# Reshaping a minibinder's interface with a mitomycin resistance protein

The target is a mitomycin resistance protein from Cyanophyceae, or possibly one domain of it. Its site is mostly helical and combines two adjacent tryptophans, a patch of aliphatic side chains, and both acidic and basic residues.

Target sequence: MQKPLNEVKKLEDLPNIGKAISADLRSIGIDSPNQLKLREPLDIFNELASVMWHRHDPCLLDSLISAKRFLNGEAAQPWWHYTDERRILLKSYAKEKRNIEI

The starting design, a 93-residue minibinder, meets this site with its fourth and fifth helices and the loop between them.

Starting sequence: GFLSAEEYAELLAAAKSDEEKRRIIEKMFRQFMAELEKNGNYELLRAINEKDMKEFAKQLLEFINYDEDWTAEDLESAFRFFLYDKLAEYRSQ

Structure prediction before any mutation:
Amino acid sequence: MQKPLNEVKKLEDLPNIGKAISADLRSIGIDSPNQLKLREPLDIFNELASVMWHRHDPCLLDSLISAKRFLNGEAAQPWWHYTDERRILLKSYAKEKRNIEI
Amino acid sequence: GFLSAEEYAELLAAAKSDEEKRRIIEKMFRQFMAELEKNGNYELLRAINEKDMKEFAKQLLEFINYDEDWTAEDLESAFRFFLYDKLAEYRSQ
């Protein structure tokens, strides 16, 4: 049961963002949907991984992609609709990291 | 007995019906619950109930039917993701 975009007020109102993810986001200074919208999902994911040793779950990135696309006007979908996009993002990031280290 | 995430992934890949896949997912979930009890992880045991197991099984089934490139790592990630959300929910009560 997803609130329409114009009724979203807090992080927990976003698709696929529950209490655990919202608490994580607030711990790195993302307190609102507007603040989330300004950040790239992969950057958020990497920042969370750097400050929370247990927060390396790839499905977290699926949920962050979902939330940002919804804030940009796309329809809400289950988190697993974004898994292919997440795999592409992580593969590209790993390739870029290897190129820098050469 | 006890199966690894890779072994569960092989069973799910070989399954021929949604009913069979659901049974395999529920077996995997029950194995995880048994491991929590064996290791004394009682907060997670209290945080997760039968309704949660069925909801997780529904979500995971939909995931593996939607995404044909899933892996054992994806299964483990989905489990951890679900557990952390339920634990946070439980702690907020």

All structures and binding effects here are computed, not measured, and may be mistaken. Each candidate makes one or more swaps in the incumbent, the best design so far, and is compared with it.

## The charged edges of the site

Candidate 1 combines D69->N and Y84->R. Within the binder, these changes are predicted to increase affinity for the target. The binder's loop residue D69 sits near the target's D84, and neutral asparagine removes that like-charge pairing. On helix 5, Y84 rests against the target's H54, whereas the arginine lies against target A20 and forms a salt bridge with D24. Both swaps make electrostatic sense, so neither takes sole credit. This candidate becomes the incumbent.

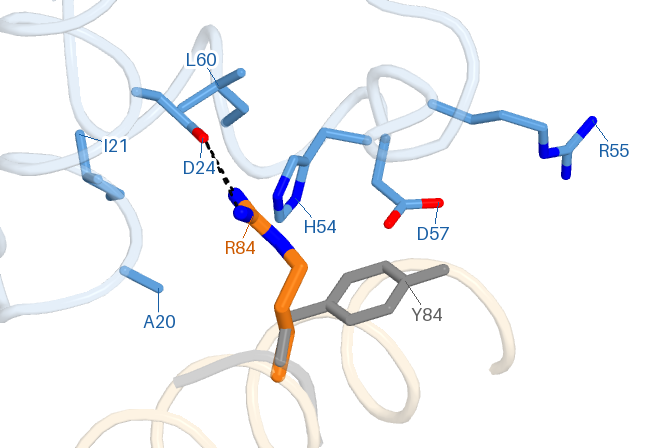
Y84->R near target A20, D24 and H54, with the old side chain in gray, the new one in orange and target residues in blue. In every panel, a dashed line is a polar contact in that particular model; the description keeps to bonds found in a majority of the models.

## Around the target's tryptophans

Candidate 2 makes the swap F63->R in helix 4. Modeling suggests that the binder loses affinity. F63 packs against the target's W79, W80 and T83. Arginine still reaches the tryptophans, but leaves T83 and brings a positive charge close to the target's R86 and R87, where repulsion is likely. The incumbent stays.

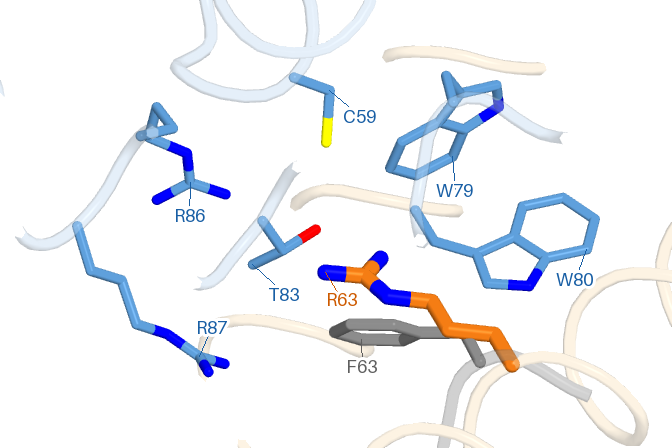
F63->R among target W79, W80, T83, R86 and R87.

Candidate 3 pairs A78->Q with R80->K, both in helix 5. The pair is predicted to hurt binding badly. In the incumbent, A78 touches the target's W79 and R80 forms a salt bridge with its D57. The candidate has no reliably modeled bound arrangement, so there are no new contacts to explain the loss or assign it to either swap. Both are dropped.

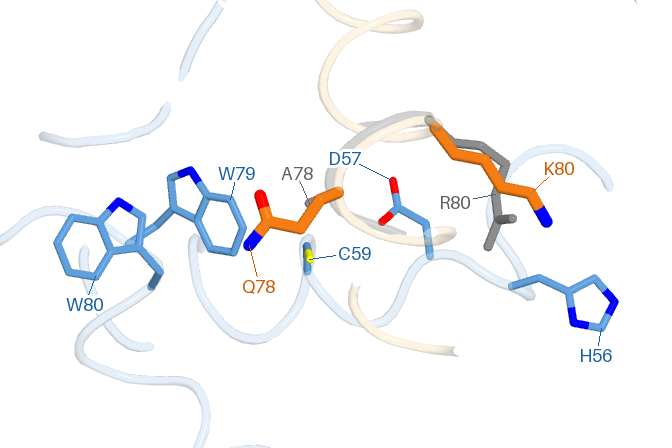
A78->Q and R80->K with target D57, C59 and W79.

Candidate 4 carries F63->M and D67->T. These changes decrease the binder's predicted affinity. Methionine keeps contact with the target's tryptophans but not with T83. In the binder's loop, threonine gives up the salt bridge that D67 makes with target R87. The binder's F81 also slips away from target C59 and L60. Either swap could be responsible, and neither is kept.

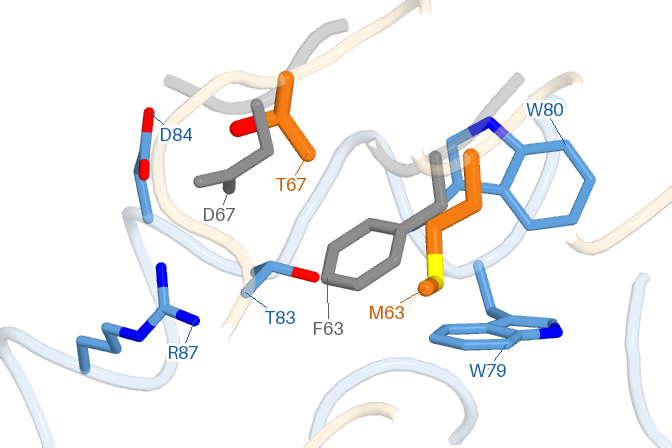
F63->M and D67->T near target W79, W80, T83, D84 and R87.

Candidate 5 introduces Q59->M in helix 4 and A78->M in helix 5. In the model, the binder gains affinity. Q59 hydrogen-bonds to the target's W79 and packs against W80, while methionine lies against both rings. M78 touches W79, as the alanine does. Flexible, nonpolar side chains suit broad aromatic surfaces, which may outweigh the lost hydrogen bond.

Nearby contacts shift too: the binder's F81 now reaches target W79 and its N69 hydrogen-bonds to target D84, while its D74 loses a salt bridge to target R86. Both methionines pass into the new incumbent.

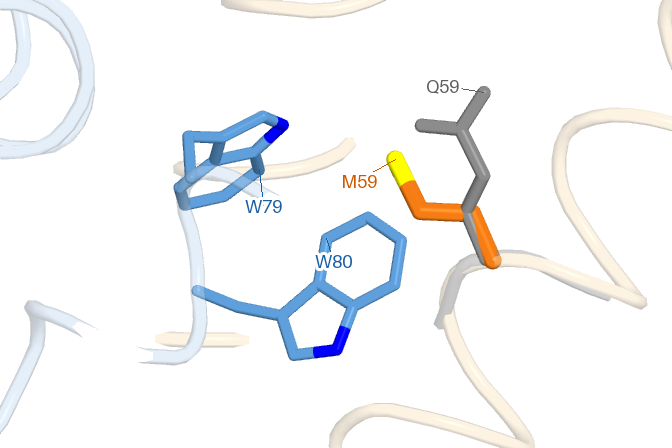
Q59->M beside target W79 and W80.

## Helix 5 and the surface around the target's I21

Candidate 6 makes the single swap F81->M. It is expected to hurt binding severely. The binder's F81 spans a hydrophobic patch formed by the target's I21, C59, L60 and W79. Methionine keeps I21 and L60, but loses C59 and W79 and meets the charged D57 instead. A slender chain apparently cannot cover this patch as the flat ring does. F81 stays.

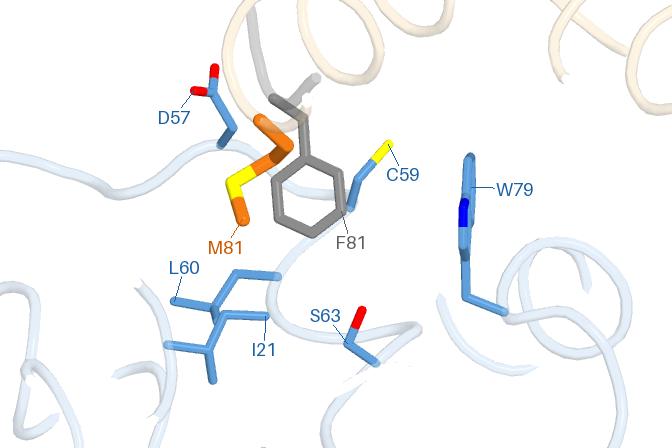
F81->M among target I21, D57, C59, L60 and W79.

Candidate 7 joins Y66->K to F81->M. Together they sharply decrease predicted affinity for the target. The swaps remove a helix 4 tyrosine that rests on target H81, along with the ring on the hydrophobic patch, and the model finds no dependable placement for the binder. Since F81->M is very costly alone, this says little about lysine at 66. The candidate is set aside.

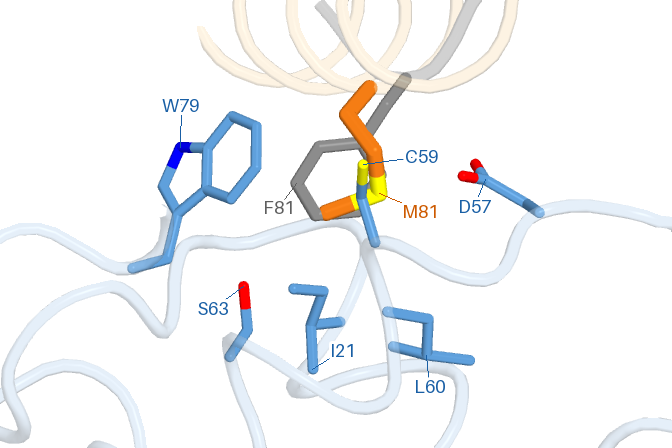
F81->M, one of the two swaps, with target I21, C59, L60 and W79.

Candidate 8 tries E62->F with F81->W. Modeling suggests that the binder suffers a large loss of affinity. In the incumbent, E62 of helix 4 lies against the target's W80. Tryptophan at binder position 81 might be too bulky for the space that phenylalanine fills, but the modeled complex is too uncertain to show this, and E62->F could also be the cause. The incumbent stands.

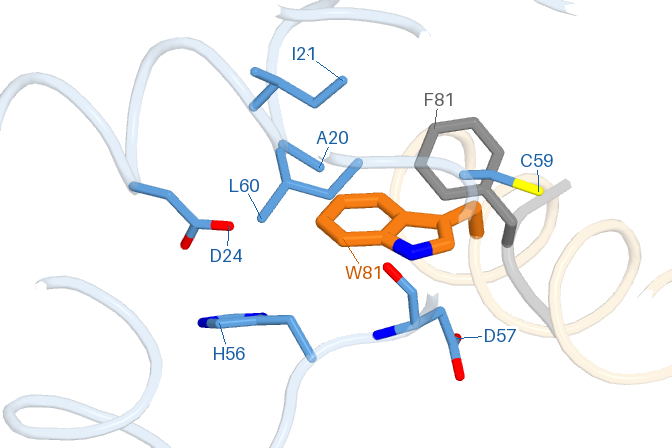
F81->W near target I21, D57, C59 and L60.

Candidate 9 makes the swap D85->E in helix 5. The change is predicted to help binding. The binder's D85 only grazes the target's G18, K19 and A20. Glutamate, longer by one methylene, packs against G18 and A20 and hydrogen-bonds to the backbone of K19, A20 and I21.

The target passes from a loop into a helix here, and the first turn of a helix has free backbone NH groups that suit a carboxylate. With the charge unchanged, extra reach is the likely explanation. This candidate is the new incumbent.

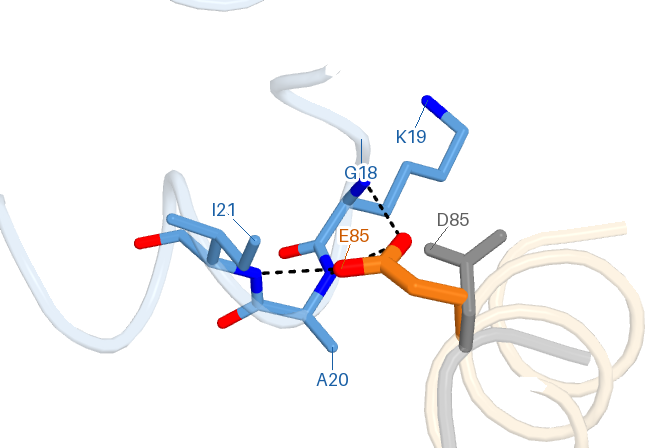
D85->E beside target G18, K19, A20 and I21.

Candidate 10 applies F81->M with E85 now in place. Within this binder, the change decreases predicted affinity, though less drastically than in candidate 6. Methionine touches the target's I21, D57 and C59 but misses L60 and W79. The details differ, yet it again covers only part of the patch, and the swap is rejected.

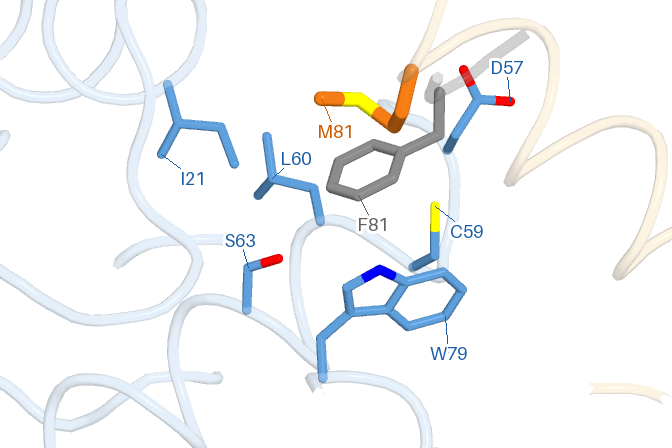
F81->M with target I21, D57, C59, L60 and W79.

## Across helices 4 and 5

Candidate 11 combines Y8->K and F63->R. Modeling indicates that the binder loses affinity. Position 8, in the binder's first helix, has no lasting target contact with either side chain. R63 keeps the target's W80 but loses T83, and the salt bridge from binder D67 to target R87 disappears, although binder N69 gains hydrogen bonds to R87. The result agrees with F63->R alone, though Y8->K could act through the fold. Neither swap is retained.

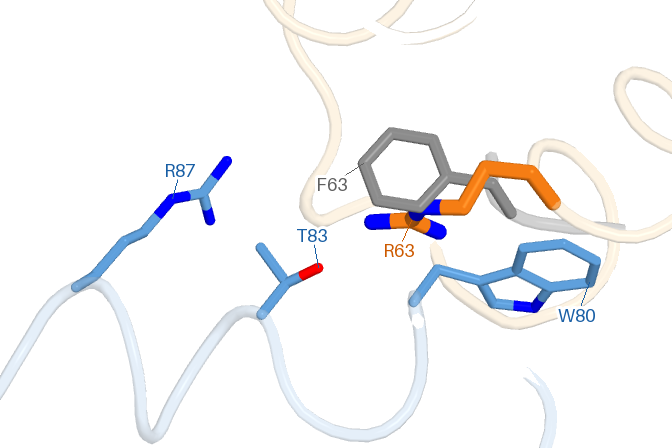
F63->R near target W80, T83 and R87.

Candidate 12 carries F63->K and F81->M. The pair is computed to hurt binding greatly. The binder's K63 hydrogen-bonds to target T83 but puts a positive charge near target R86 and R87. Its M81 again fails to reach target W79, and also loses C59. Both features look unfavorable, but the lysine's share cannot be separated out. The incumbent is unchanged.

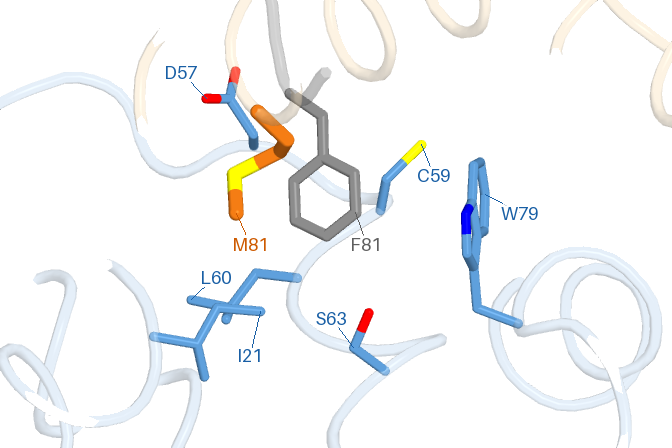
F81->M, the helix 5 swap of this pair, among target I21, D57, C59, L60 and W79.

Candidate 13 makes the swap E85->L. Within the binder, this is predicted to decrease affinity for the target. Leucine packs against the target's I21, but its side chain cannot hydrogen-bond to the backbone of K19, A20 and I21. The binder's R84 also loses contact with target A20. This position seems to need a polar tip more than a greasy surface, and E85 stays.

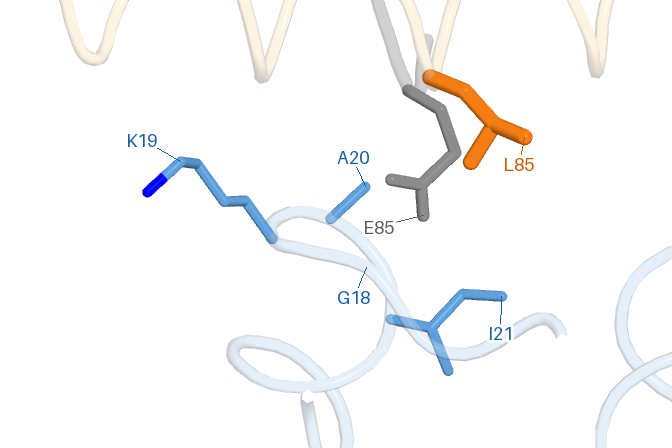
E85->L beside target G18, K19, A20 and I21.

Candidate 14 pairs F63->R with R80->N. Modeling suggests a steep loss of affinity. The binder's R63 again lacks the contact with target T83. Its N80 still touches target D57 but has no charge with which to form a salt bridge, and the bridge from binder D67 to target R87 is lost too. The drop exceeds those of the earlier F63->R candidates, hinting that position 80 matters. Both swaps are discarded.

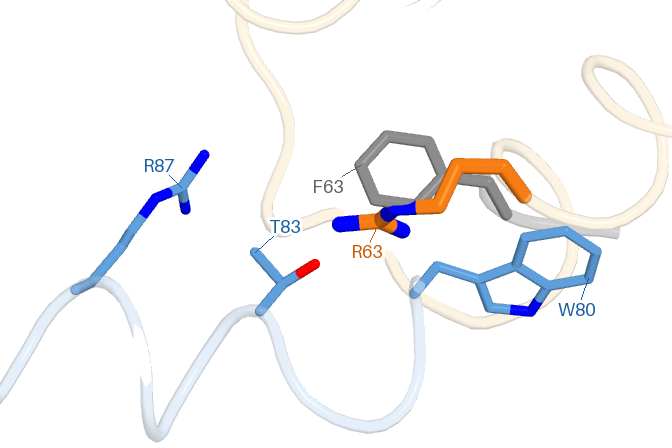
F63->R, the helix 4 swap of this pair, with target W80, T83 and R87.

Candidate 15 introduces W70->Q and R84->Q. These changes are expected to hurt binding markedly. Glutamine at binder position 84 loses the salt bridge to the target's D24 and only brushes A20 and H54. W70, in the binder's loop, has just a glancing contact with target R87, and its replacement has no steady one. The lost bridge is a plausible cause, but the tryptophan may also support the binder's own structure. The incumbent holds.

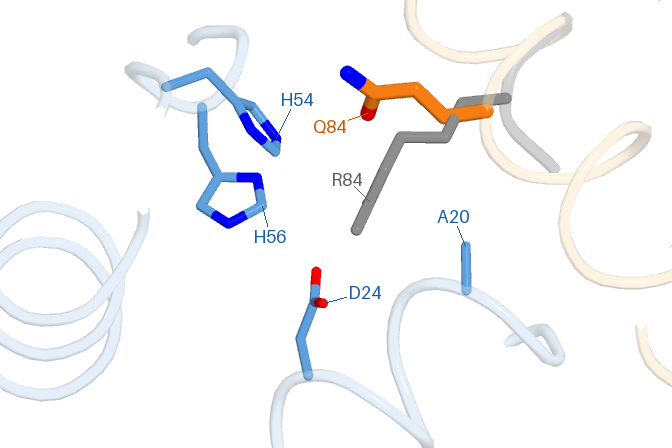
R84->Q near target A20, D24 and H54.

Candidate 16 makes the swap R80->N alone. It greatly decreases the binder's predicted affinity. R80 both packs against the target's D57 and pairs with its charge, whereas the short, neutral asparagine hardly reaches it. With no second swap involved, this is good evidence that the model depends on the arginine, probably for both length and charge. R80 is kept.

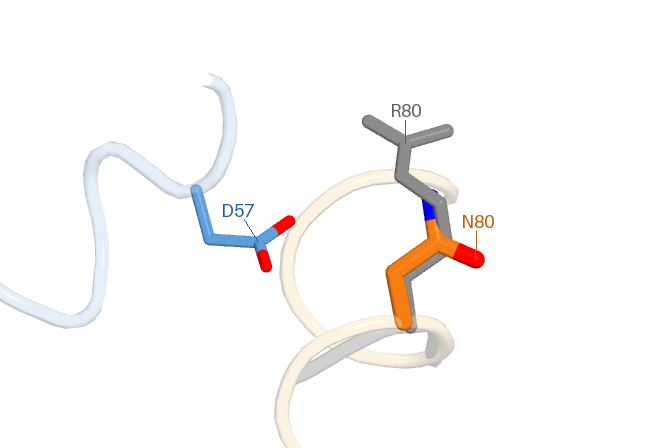
R80->N opposite target D57.

Candidate 17 combines L60->M and M78->A. In the model, the binder retains about the same affinity. Position 60, in helix 4, makes no consistent target contact either way. Alanine at 78 still touches the target's W79, and the binder's F63 regains contact with that ring. This suggests that Q59->M supplies more of candidate 5's gain than A78->M does, although neither is tested alone. With no clear advantage, the candidate does not replace the incumbent.

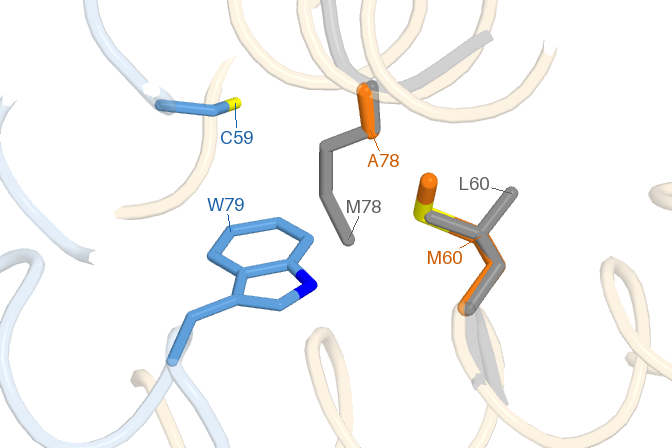
M78->A and L60->M with target C59 and W79.

## What the target wants from a binder

The best design is candidate 9, which carries Q59->M, D69->N, A78->M, Y84->R and D85->E. Its modeled interface is confident, and it is predicted to bind far better than the starting design.

Final sequence: GFLSAEEYAELLAAAKSDEEKRRIIEKMFRQFMAELEKNGNYELLRAINEKDMKEFAKMLLEFINYDENWTAEDLESMFRFFLREKLAEYRSQ

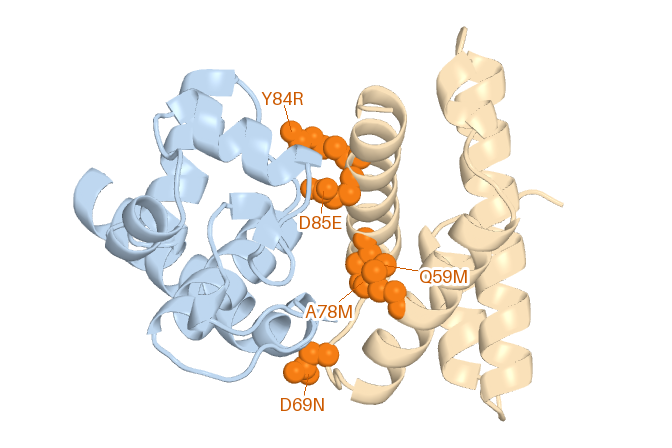
The whole final complex, with the target in pale blue, the binder in pale orange and the side chains that differ from the start as orange spheres.

The predictions favor a nonpolar center. The binder's F81 covers the target's I21, C59, L60 and W79, its F63 lies against target W80 and T83, and its M59 spans both tryptophans. Binder position 78 appears to accept either alanine or methionine.

Around that center, they favor polar side chains that reach a complementary partner. The clearest cases are the binder's R80, pairing with target D57, and its E85, meeting the backbone of target K19, A20 and I21. Arginine at binder position 84 opposite target D24, aspartate at 67 opposite target R87, and a neutral residue at 69 near target D84 also fit, though their support comes only from paired swaps.

The predictions argue against replacing the binder's F81 with methionine, putting a positive charge at 63 near the target's R86 and R87, trading R80 for a short neutral residue, or giving position 85 a side chain that is too short or unable to form hydrogen bonds.